# Fitting a minibinder to a bacterial endonuclease

On this bacterial endonuclease, a glutamine sits in a short loop between two strands, offering hydrogen bonds from both its backbone and its side chain. Beside it lies a hydrophobic patch of leucines and alanines, bordered by a helix. Our 63-residue minibinder is modelled against this surface. Every structure and outcome here is a computer prediction based on a model's assessment of the interface, not a measurement.

Target sequence: MAPNAEVASAAWSVYIVLCQDGSLYTGISTDVARRFDEHRSGRGAKFFRSRIPLAVAYRETGHDRASASRREAAIKKLSKRRKLALIEAAGGRETL

Starting binder: QEEDSAEYLAALSAIARRTPPEEVVRSFGKRLSDRLLRRVFVESGVLTEEEAERLIEAYRRSQ

The predicted pose of the binder on its target:
Amino acid sequence: MAPNAEVASAAWSVYIVLCQDGSLYTGISTDVARRFDEHRSGRGAKFFRSRIPLAVAYRETGHDRASASRREAAIKKLSKRRKLALIEAAGGRETL
Amino acid sequence: QEEDSAEYLAALSAIARRTPPEEVVRSFGKRLSDRLLRRVFVESGVLTEEEAERLIEAYRRSQ
Repeated sequence: MAPNAEVASAAWSVYIVLCQDGSLYTGISTDVARRFDEHRSGRGAKFFRSRIPLAVAYRETGHDRASASRREAAIKKLSKRRKLALIEAAGGRETL
Repeated sequence: QEEDSAEYLAALSAIARRTPPEEVVRSFGKRLSDRLLRRVFVESGVLTEEEAERLIEAYRRSQ
């Protein structure tokens, strides 16, 4: 069986969570839905100890771990306004 | 905190435009007031005020 890992390993996503207070959290995961449930239940990132997650507001699929990590870092450097612009633009392009 | 900031409402509305209304209510309903939920549905253009009221009432009743 030949490794086709780079095509199949495009399993990483970069995502943004919108919180009840309007704050935004950026992360990466191979299973965004499960990770979001961990965040909501208090078993996730420390960021959510004082902030209530509402929804996954943005998702970029098709990354490997290294590219997801680089993209996560790039998104974290954006202003809140720029992150919200990503979220608004994604509303018109629902499929990735 | 101000639940009505324009940027916050725009983000909620963007999510609502790409999410079935029943799922929006399940995702937001435990955390957002009925007033803000109605604004989200109306501002996003997904539901009329009357439709939003009915959906939110049905959700609250089921909880």

The binder's first helix runs past target L18, Q20, A57 and I87, while its second reaches I52 and L54. Each variant is compared with the parent sequence, the best design so far, and its swaps carry forward only if it becomes the new parent. Swaps always refer to binder residues.

## The glutamine loop and its surroundings

The first variant is Y8A+R18K+L32F. Binder Y8 rests against target L18, Q20 and G22 and hydrogen-bonds to the Q20 backbone. Binder R18 bonds to the target's A57 backbone and touches G91 and E94, while binder L32 meets target L54. Predicted binding is much weaker, and the model finds no reliable placement. Losing the aromatic ring is a plausible cause, though the three swaps cannot be separated.

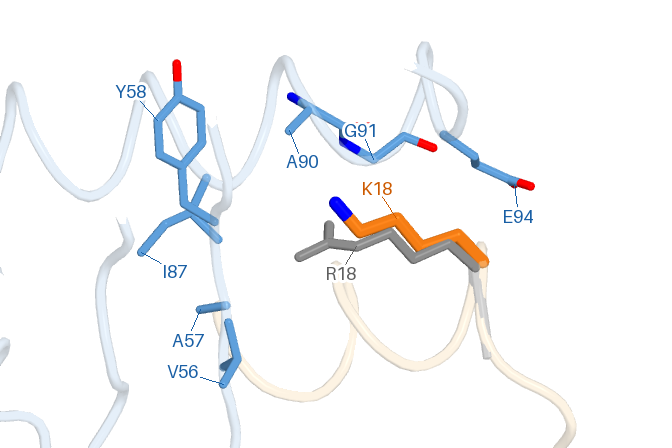
R18K overlaid on the parent's pose near target A57, G91 and E94, with the old side chain gray, the new one orange and target residues blue. Here and below, any dashes link polar atoms that lie close in one sampled model; some don't hold up in repeat predictions, and the text doesn't count them.

Q1S+Y8F+V25I removes the hydroxyl that binder Y8 offers to target Q20 and changes two residues with no lasting target contact. The modelled interaction gets weaker. F8 keeps the tyrosine's neighbours and adds target L54, but the hydrogen bond is gone, which may account for the drop in this background.

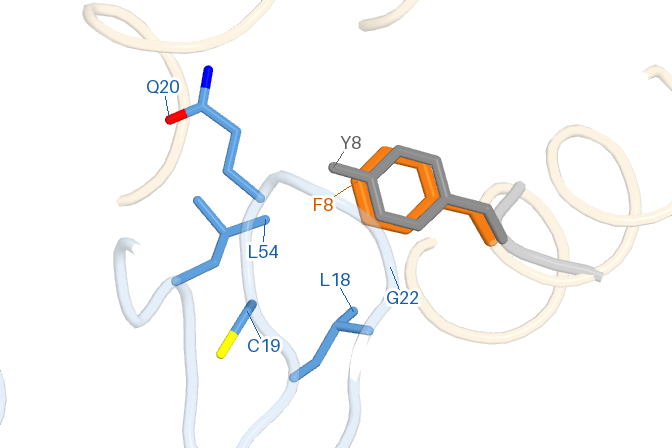
Y8F among target L18, Q20, G22 and L54.

Y8W+R31G+L32P changes the same tyrosine and two binder residues touching target L54. One of them, R31, also lies against target Q20 and I52, bonding to Q20 through its own backbone. This is expected to be a far weaker binder. Its position is uncertain; adjacent glycine and proline could unsettle the end of the second helix, and tryptophan may be too bulky.

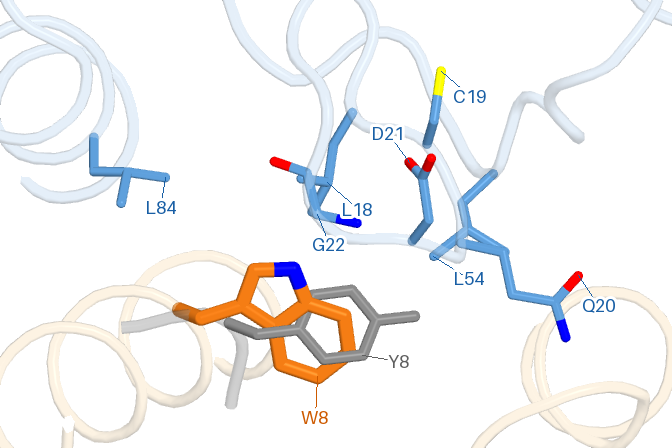
Y8W beside target L18, Q20, D21 and G22.

## The target's helix and the L54 patch

A14L enlarges a binder alanine that sits against target I87. Predicted binding falls sharply, with no convincing docked arrangement. The two helices probably approach too closely here to admit a leucine.

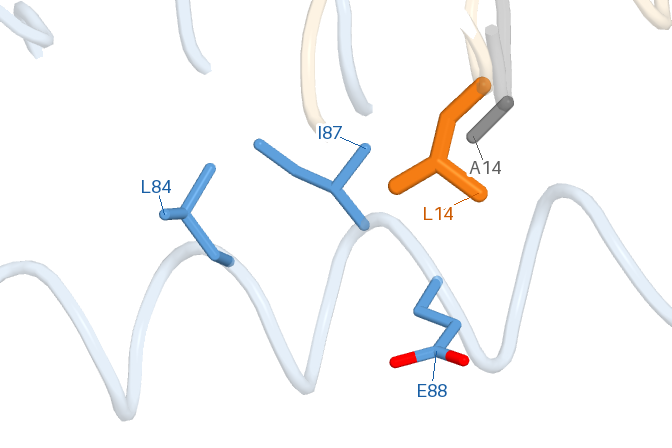
A14L facing target L84, I87 and E88.

R31Y puts a ring where the binder's arginine meets target Q20, I52 and L54. The swap is predicted to diminish binding. Y31 holds on to the two hydrophobic residues but loses both the contact and the backbone hydrogen bond with Q20, a likely source of the cost.

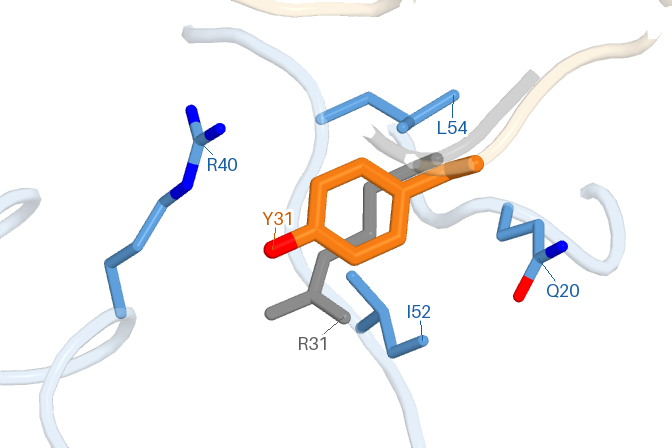
R31Y with target Q20, R40, I52 and L54.

R31F tries phenylalanine in place of that arginine, facing the same three target residues. The modelled interaction gets much weaker, and the binder cannot be placed with confidence. Since tyrosine costs less, a polar tip may be useful at this position.

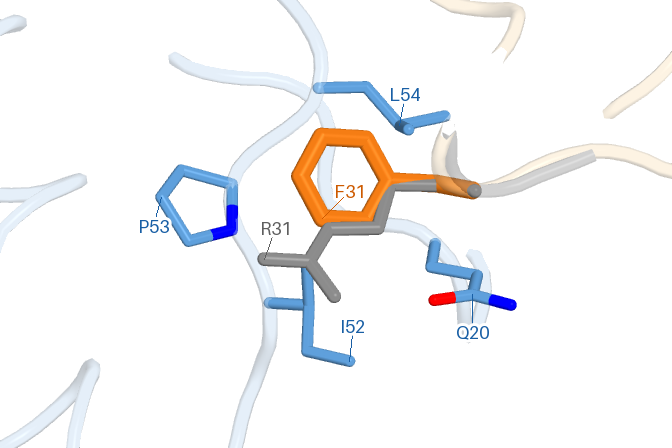
R31F overlaid on the parent's pose near target Q20, I52 and L54.

A14Y+F28Y+L32I alters the alanine against target I87 and two binder residues against target L54. Predicted binding is far weaker. There is no dependable structure to inspect, but crowding at binder position 14 would agree with the A14L result.

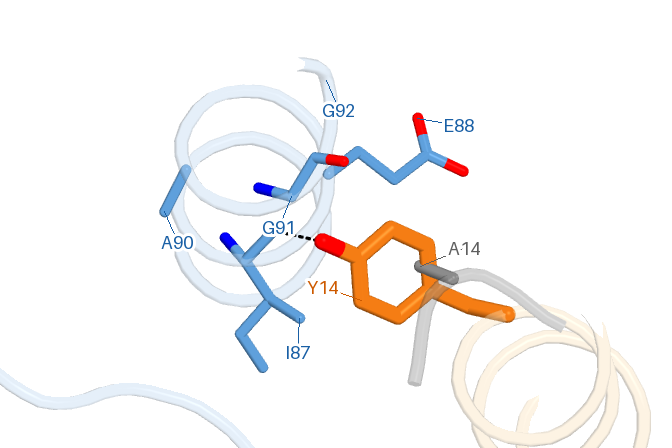
A14Y near target I87, E88, A90 and G91.

Q1I+E7R+A14R changes the binder's free first residue, the glutamate touching target L84 and the alanine touching target I87. The combination is predicted to diminish binding greatly and leaves the pose unresolved. Bulk at position 14 is again a suspect, as is the added positive charge.

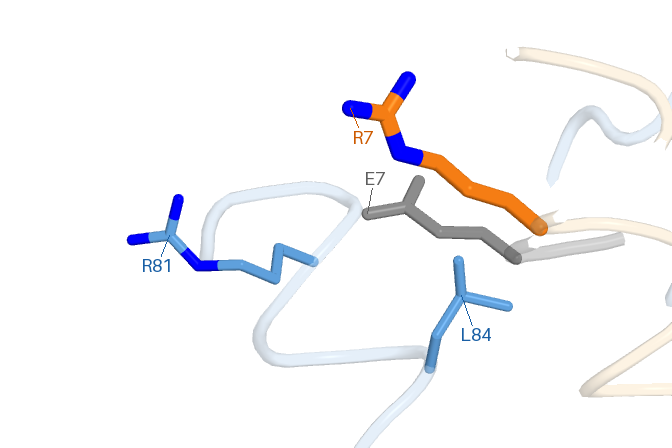
E7R overlaid on the parent's pose beside target R81 and L84.

Y8K+R18V+F28V replaces the binder side chains that bond to the target's Q20 and A57 backbones, plus a ring on target L54. The result is expected to be a much weaker binder, with no clear docking position. Giving up two aromatic rings and a long arginine may leave too little contact surface.

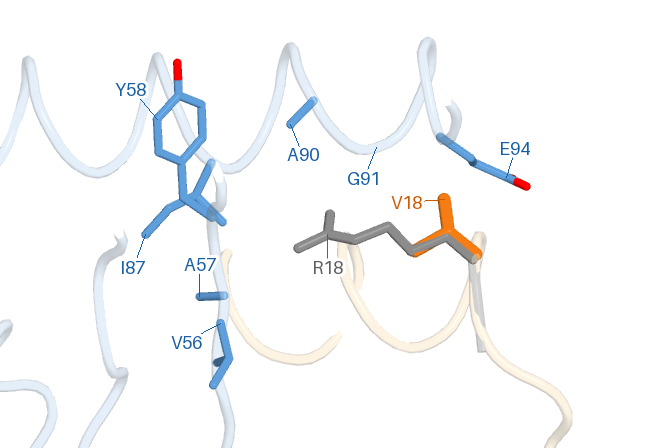
R18V overlaid on the parent's pose near target A57, G91 and E94.

E7R now appears alone, reversing the charge of the binder residue beside target L84. Predicted binding is weaker. The new arginine lies close to target R81, so repulsion is the likely reason. The larger drop with Q1I+E7R+A14R therefore seems to involve the other swaps too.

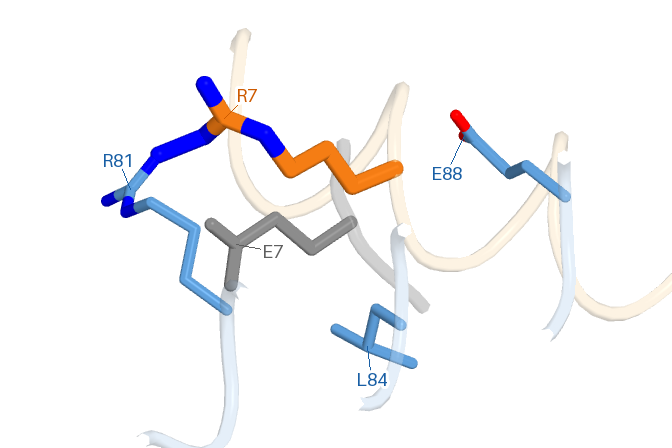
E7R with target R81, L84 and E88.

## Across the strands

L12Y+F28L+L32F reshapes the binder's hydrophobic face, where L12 touches target L18 and the other two touch target L54. The modelled interaction weakens greatly. No trustworthy pose emerges to explain it, although the new rings may fit poorly where leucines sat.

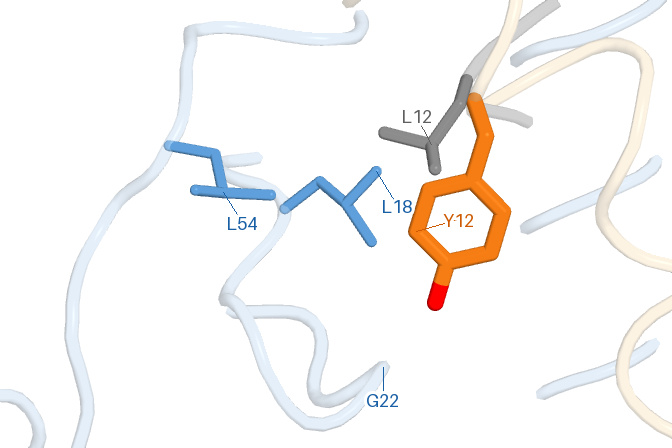
L12Y near target L18, G22 and L54.

In E2I+R18Q+F28I, binder E2 starts with no stable partner, R18 meets target A57, G91 and E94, and F28 covers target L54. Predicted binding is stronger, and this becomes the parent sequence. I2 reaches target D21, I28 keeps the L54 contact, and Q18 retains only G91. Elsewhere, binder A10 and R17 gain contacts with target E88 and G91, respectively. Smaller side chains may let the binder settle closer, but no single swap can take the credit.

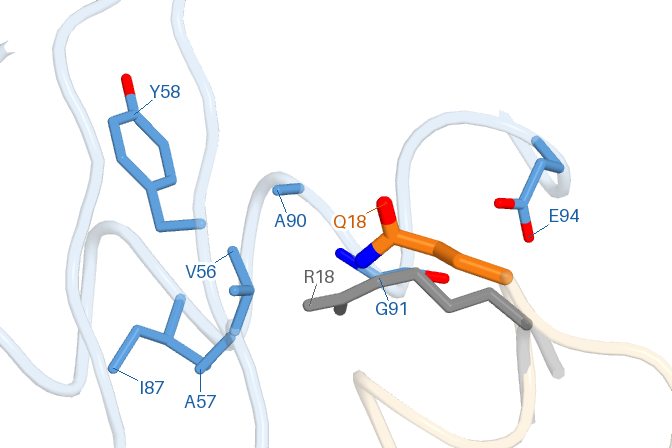
R18Q among target A57, A90, G91 and E94.

T19D places a negative charge in the loop after the binder's first helix, where threonine has no consistent target contact. It is predicted to diminish binding severely. The model no longer settles on a pose, and the contacts offer no explanation.

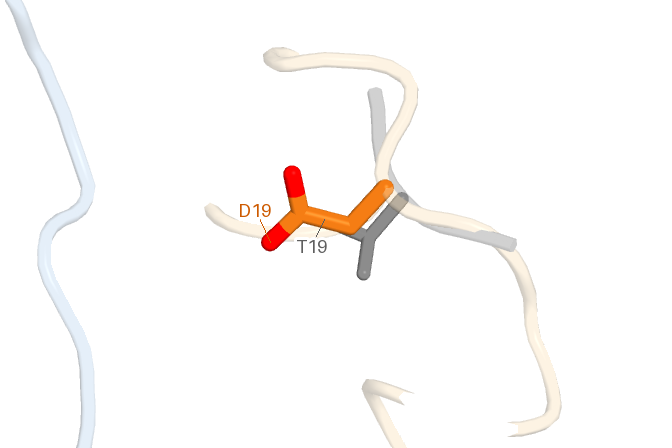
T19D overlaid on the parent's pose, with no target residue close enough to draw.

## Around target Q20, R40 and E88

V25I+S27N+R31Y changes the binder's second helix. V25 has no regular partner, S27 only grazes target R40, and R31 meets target Q20, I52 and L54. The modelled interaction gets stronger, so all three swaps carry forward. The backbone of N27 hydrogen-bonds to target R40, and Y31 keeps all the arginine's contacts, including the backbone bond to Q20. R31Y alone lost that bond in the starting design, suggesting that the surrounding sequence decides how well tyrosine fits.

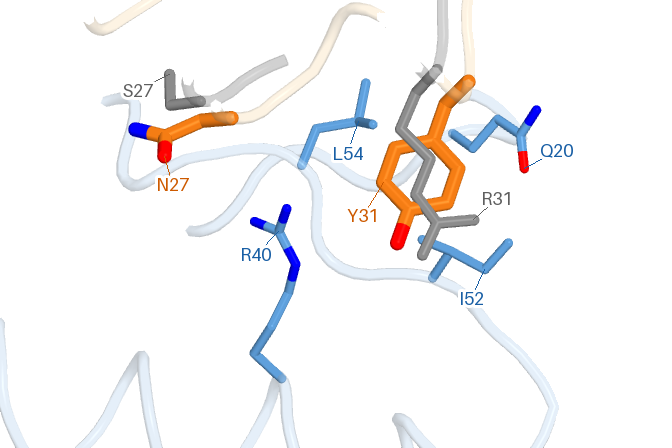
R31Y and S27N with target Q20, R40, I52 and L54.

Y8F by itself removes the hydroxyl bonded to the target's Q20 backbone, leaving the ring that touches L18, Q20 and G22. Predicted binding is much weaker. F8 trades target Q20 for L54, and binder Y31 loses its hold on Q20 as well. Binder I2 shifts from target D21 to Q20, while binder E3 touches D21 and bonds to Q20 backbone to backbone. In this parent, the hydroxyl appears to organize several contacts around the loop.

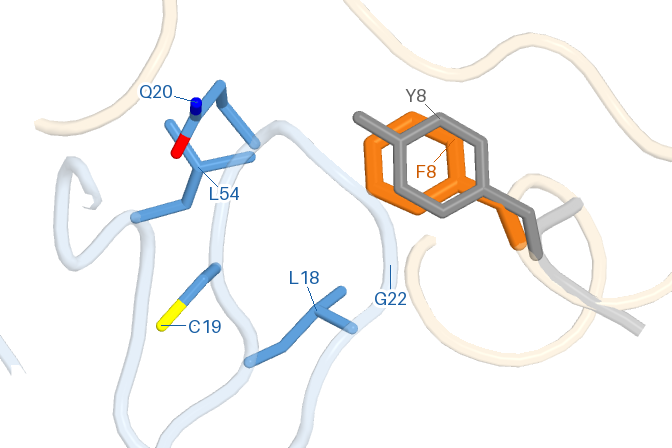
Y8F beside target L18, C19, Q20, G22 and L54.

A14S+R17T+Y31L changes the binder's contacts with target I87, G91 and the Q20, I52 and L54 group, respectively. This variant is expected to be a weaker binder. It adopts a different pose, in which S14 has no steady partner, T17 brushes target Q20 and L31 lies against target D21. Altering anchors on both helices at once may let the binder slip.

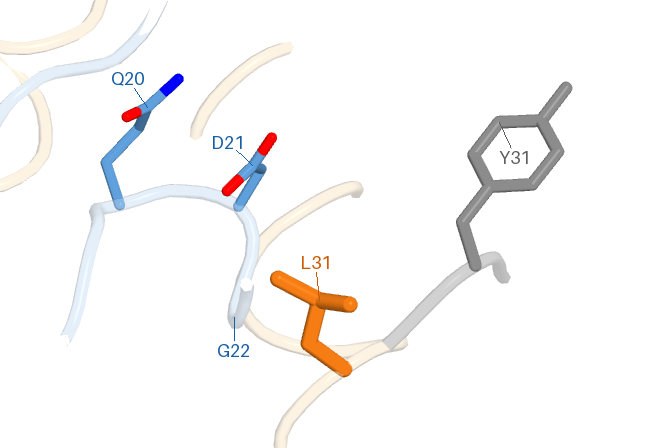
Y31L near target Q20, D21 and G22, with the old binder overlaid on the new pose.

Q1N+Y8F+A10R changes the binder's unengaged first residue, the tyrosine bonded to target Q20 and the alanine touching target E88. Together they are predicted to boost binding, giving a new parent sequence. R10 forms a salt bridge with E88, and F8 touches target L18, Q20, G22 and L54. Binder Q18 gains target A90, while binder L32 leaves L54. The charge pair may offset the missing hydroxyl, and this time binder Y31 keeps its Q20 bond, but A10R is never tested alone.

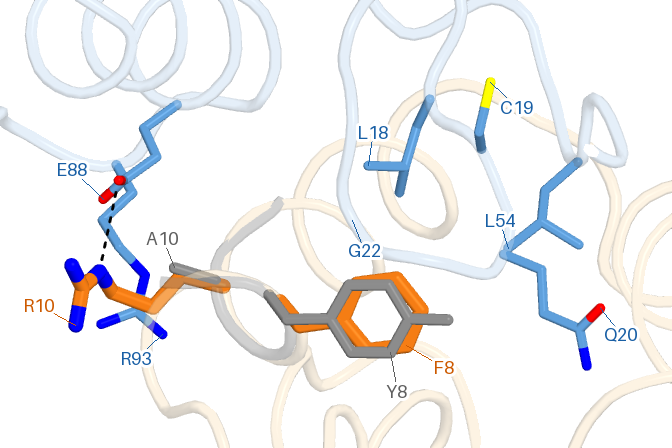
Y8F and A10R with target L18, Q20, L54, E88 and R93.

## The loop between the binder's helices

T19D returns on this parent, where the threonine still lacks a steady target contact. Predicted binding is stronger, and the swap is kept. D19 forms a salt bridge with target R59. The same swap was very costly earlier, so the intervening changes may have positioned the loop, or steadied the binder, enough for the charges to pair.

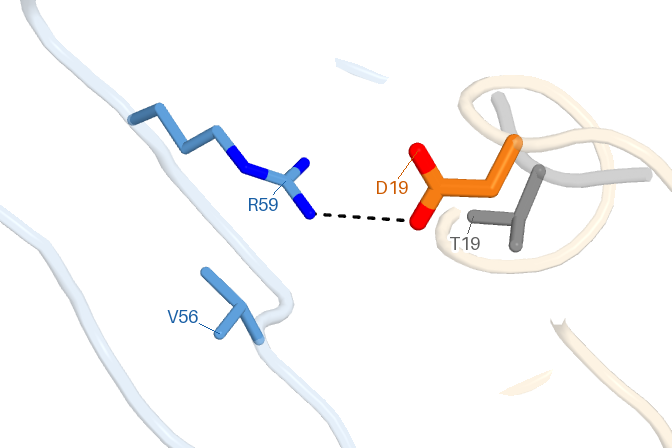
T19D beside target V56 and R59.

## What the target wants

The best design carries Q1N+E2I+Y8F+A10R+R18Q+T19D+V25I+S27N+F28I+R31Y. Its interface is modelled with confidence, and it is expected to be a far stronger binder than the starting design.

Final binder: NIEDSAEFLRALSAIARQDPPEEVIRNIGKYLSDRLLRRVFVESGVLTEEEAERLIEAYRRSQ

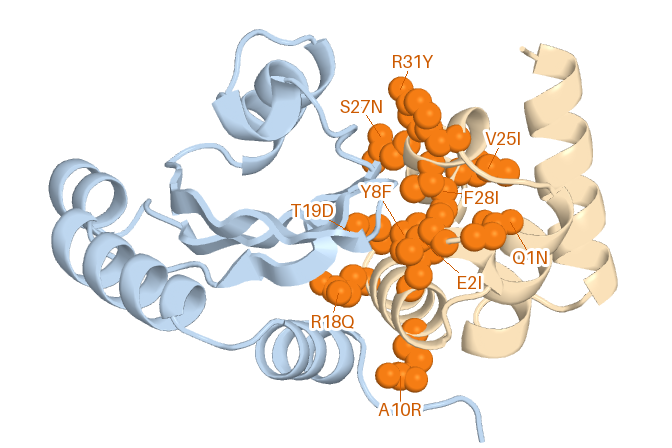
The whole final complex, with the target pale blue, the binder pale orange and side chains that differ from the start as orange spheres.

The predictions favor a hydrophobic centre of modestly sized side chains. Binder A11, L12 and I15 cover target L18, with I15 also reaching A55 and A57, and binder I28 rests on target L54. Alanine suits binder position 14 against target I87: every variant with something larger there has weaker predicted binding, though only leucine is tested alone.

Near target Q20, the favored arrangement has aromatic rings at binder positions 8 and 31 and a hydrogen bond from the backbone of 31. Tyrosine looks the safer choice at 8, since phenylalanine comes out ahead only alongside Q1N+A10R. Tyrosine at 31 also depends on its company.

Around the rim, the models favor complementary charges, with binder R10 opposite target E88 and, once the other swaps are in place, binder D19 opposite target R59. Polar side chains at binder 17 and 18 bond to the target's G91 and A57 backbones, and the backbone of binder N27 bonds to target R40. The predictions argue against positive charge at binder 7 near target R81, bulk at 14, and changes that loosen the hold on target Q20.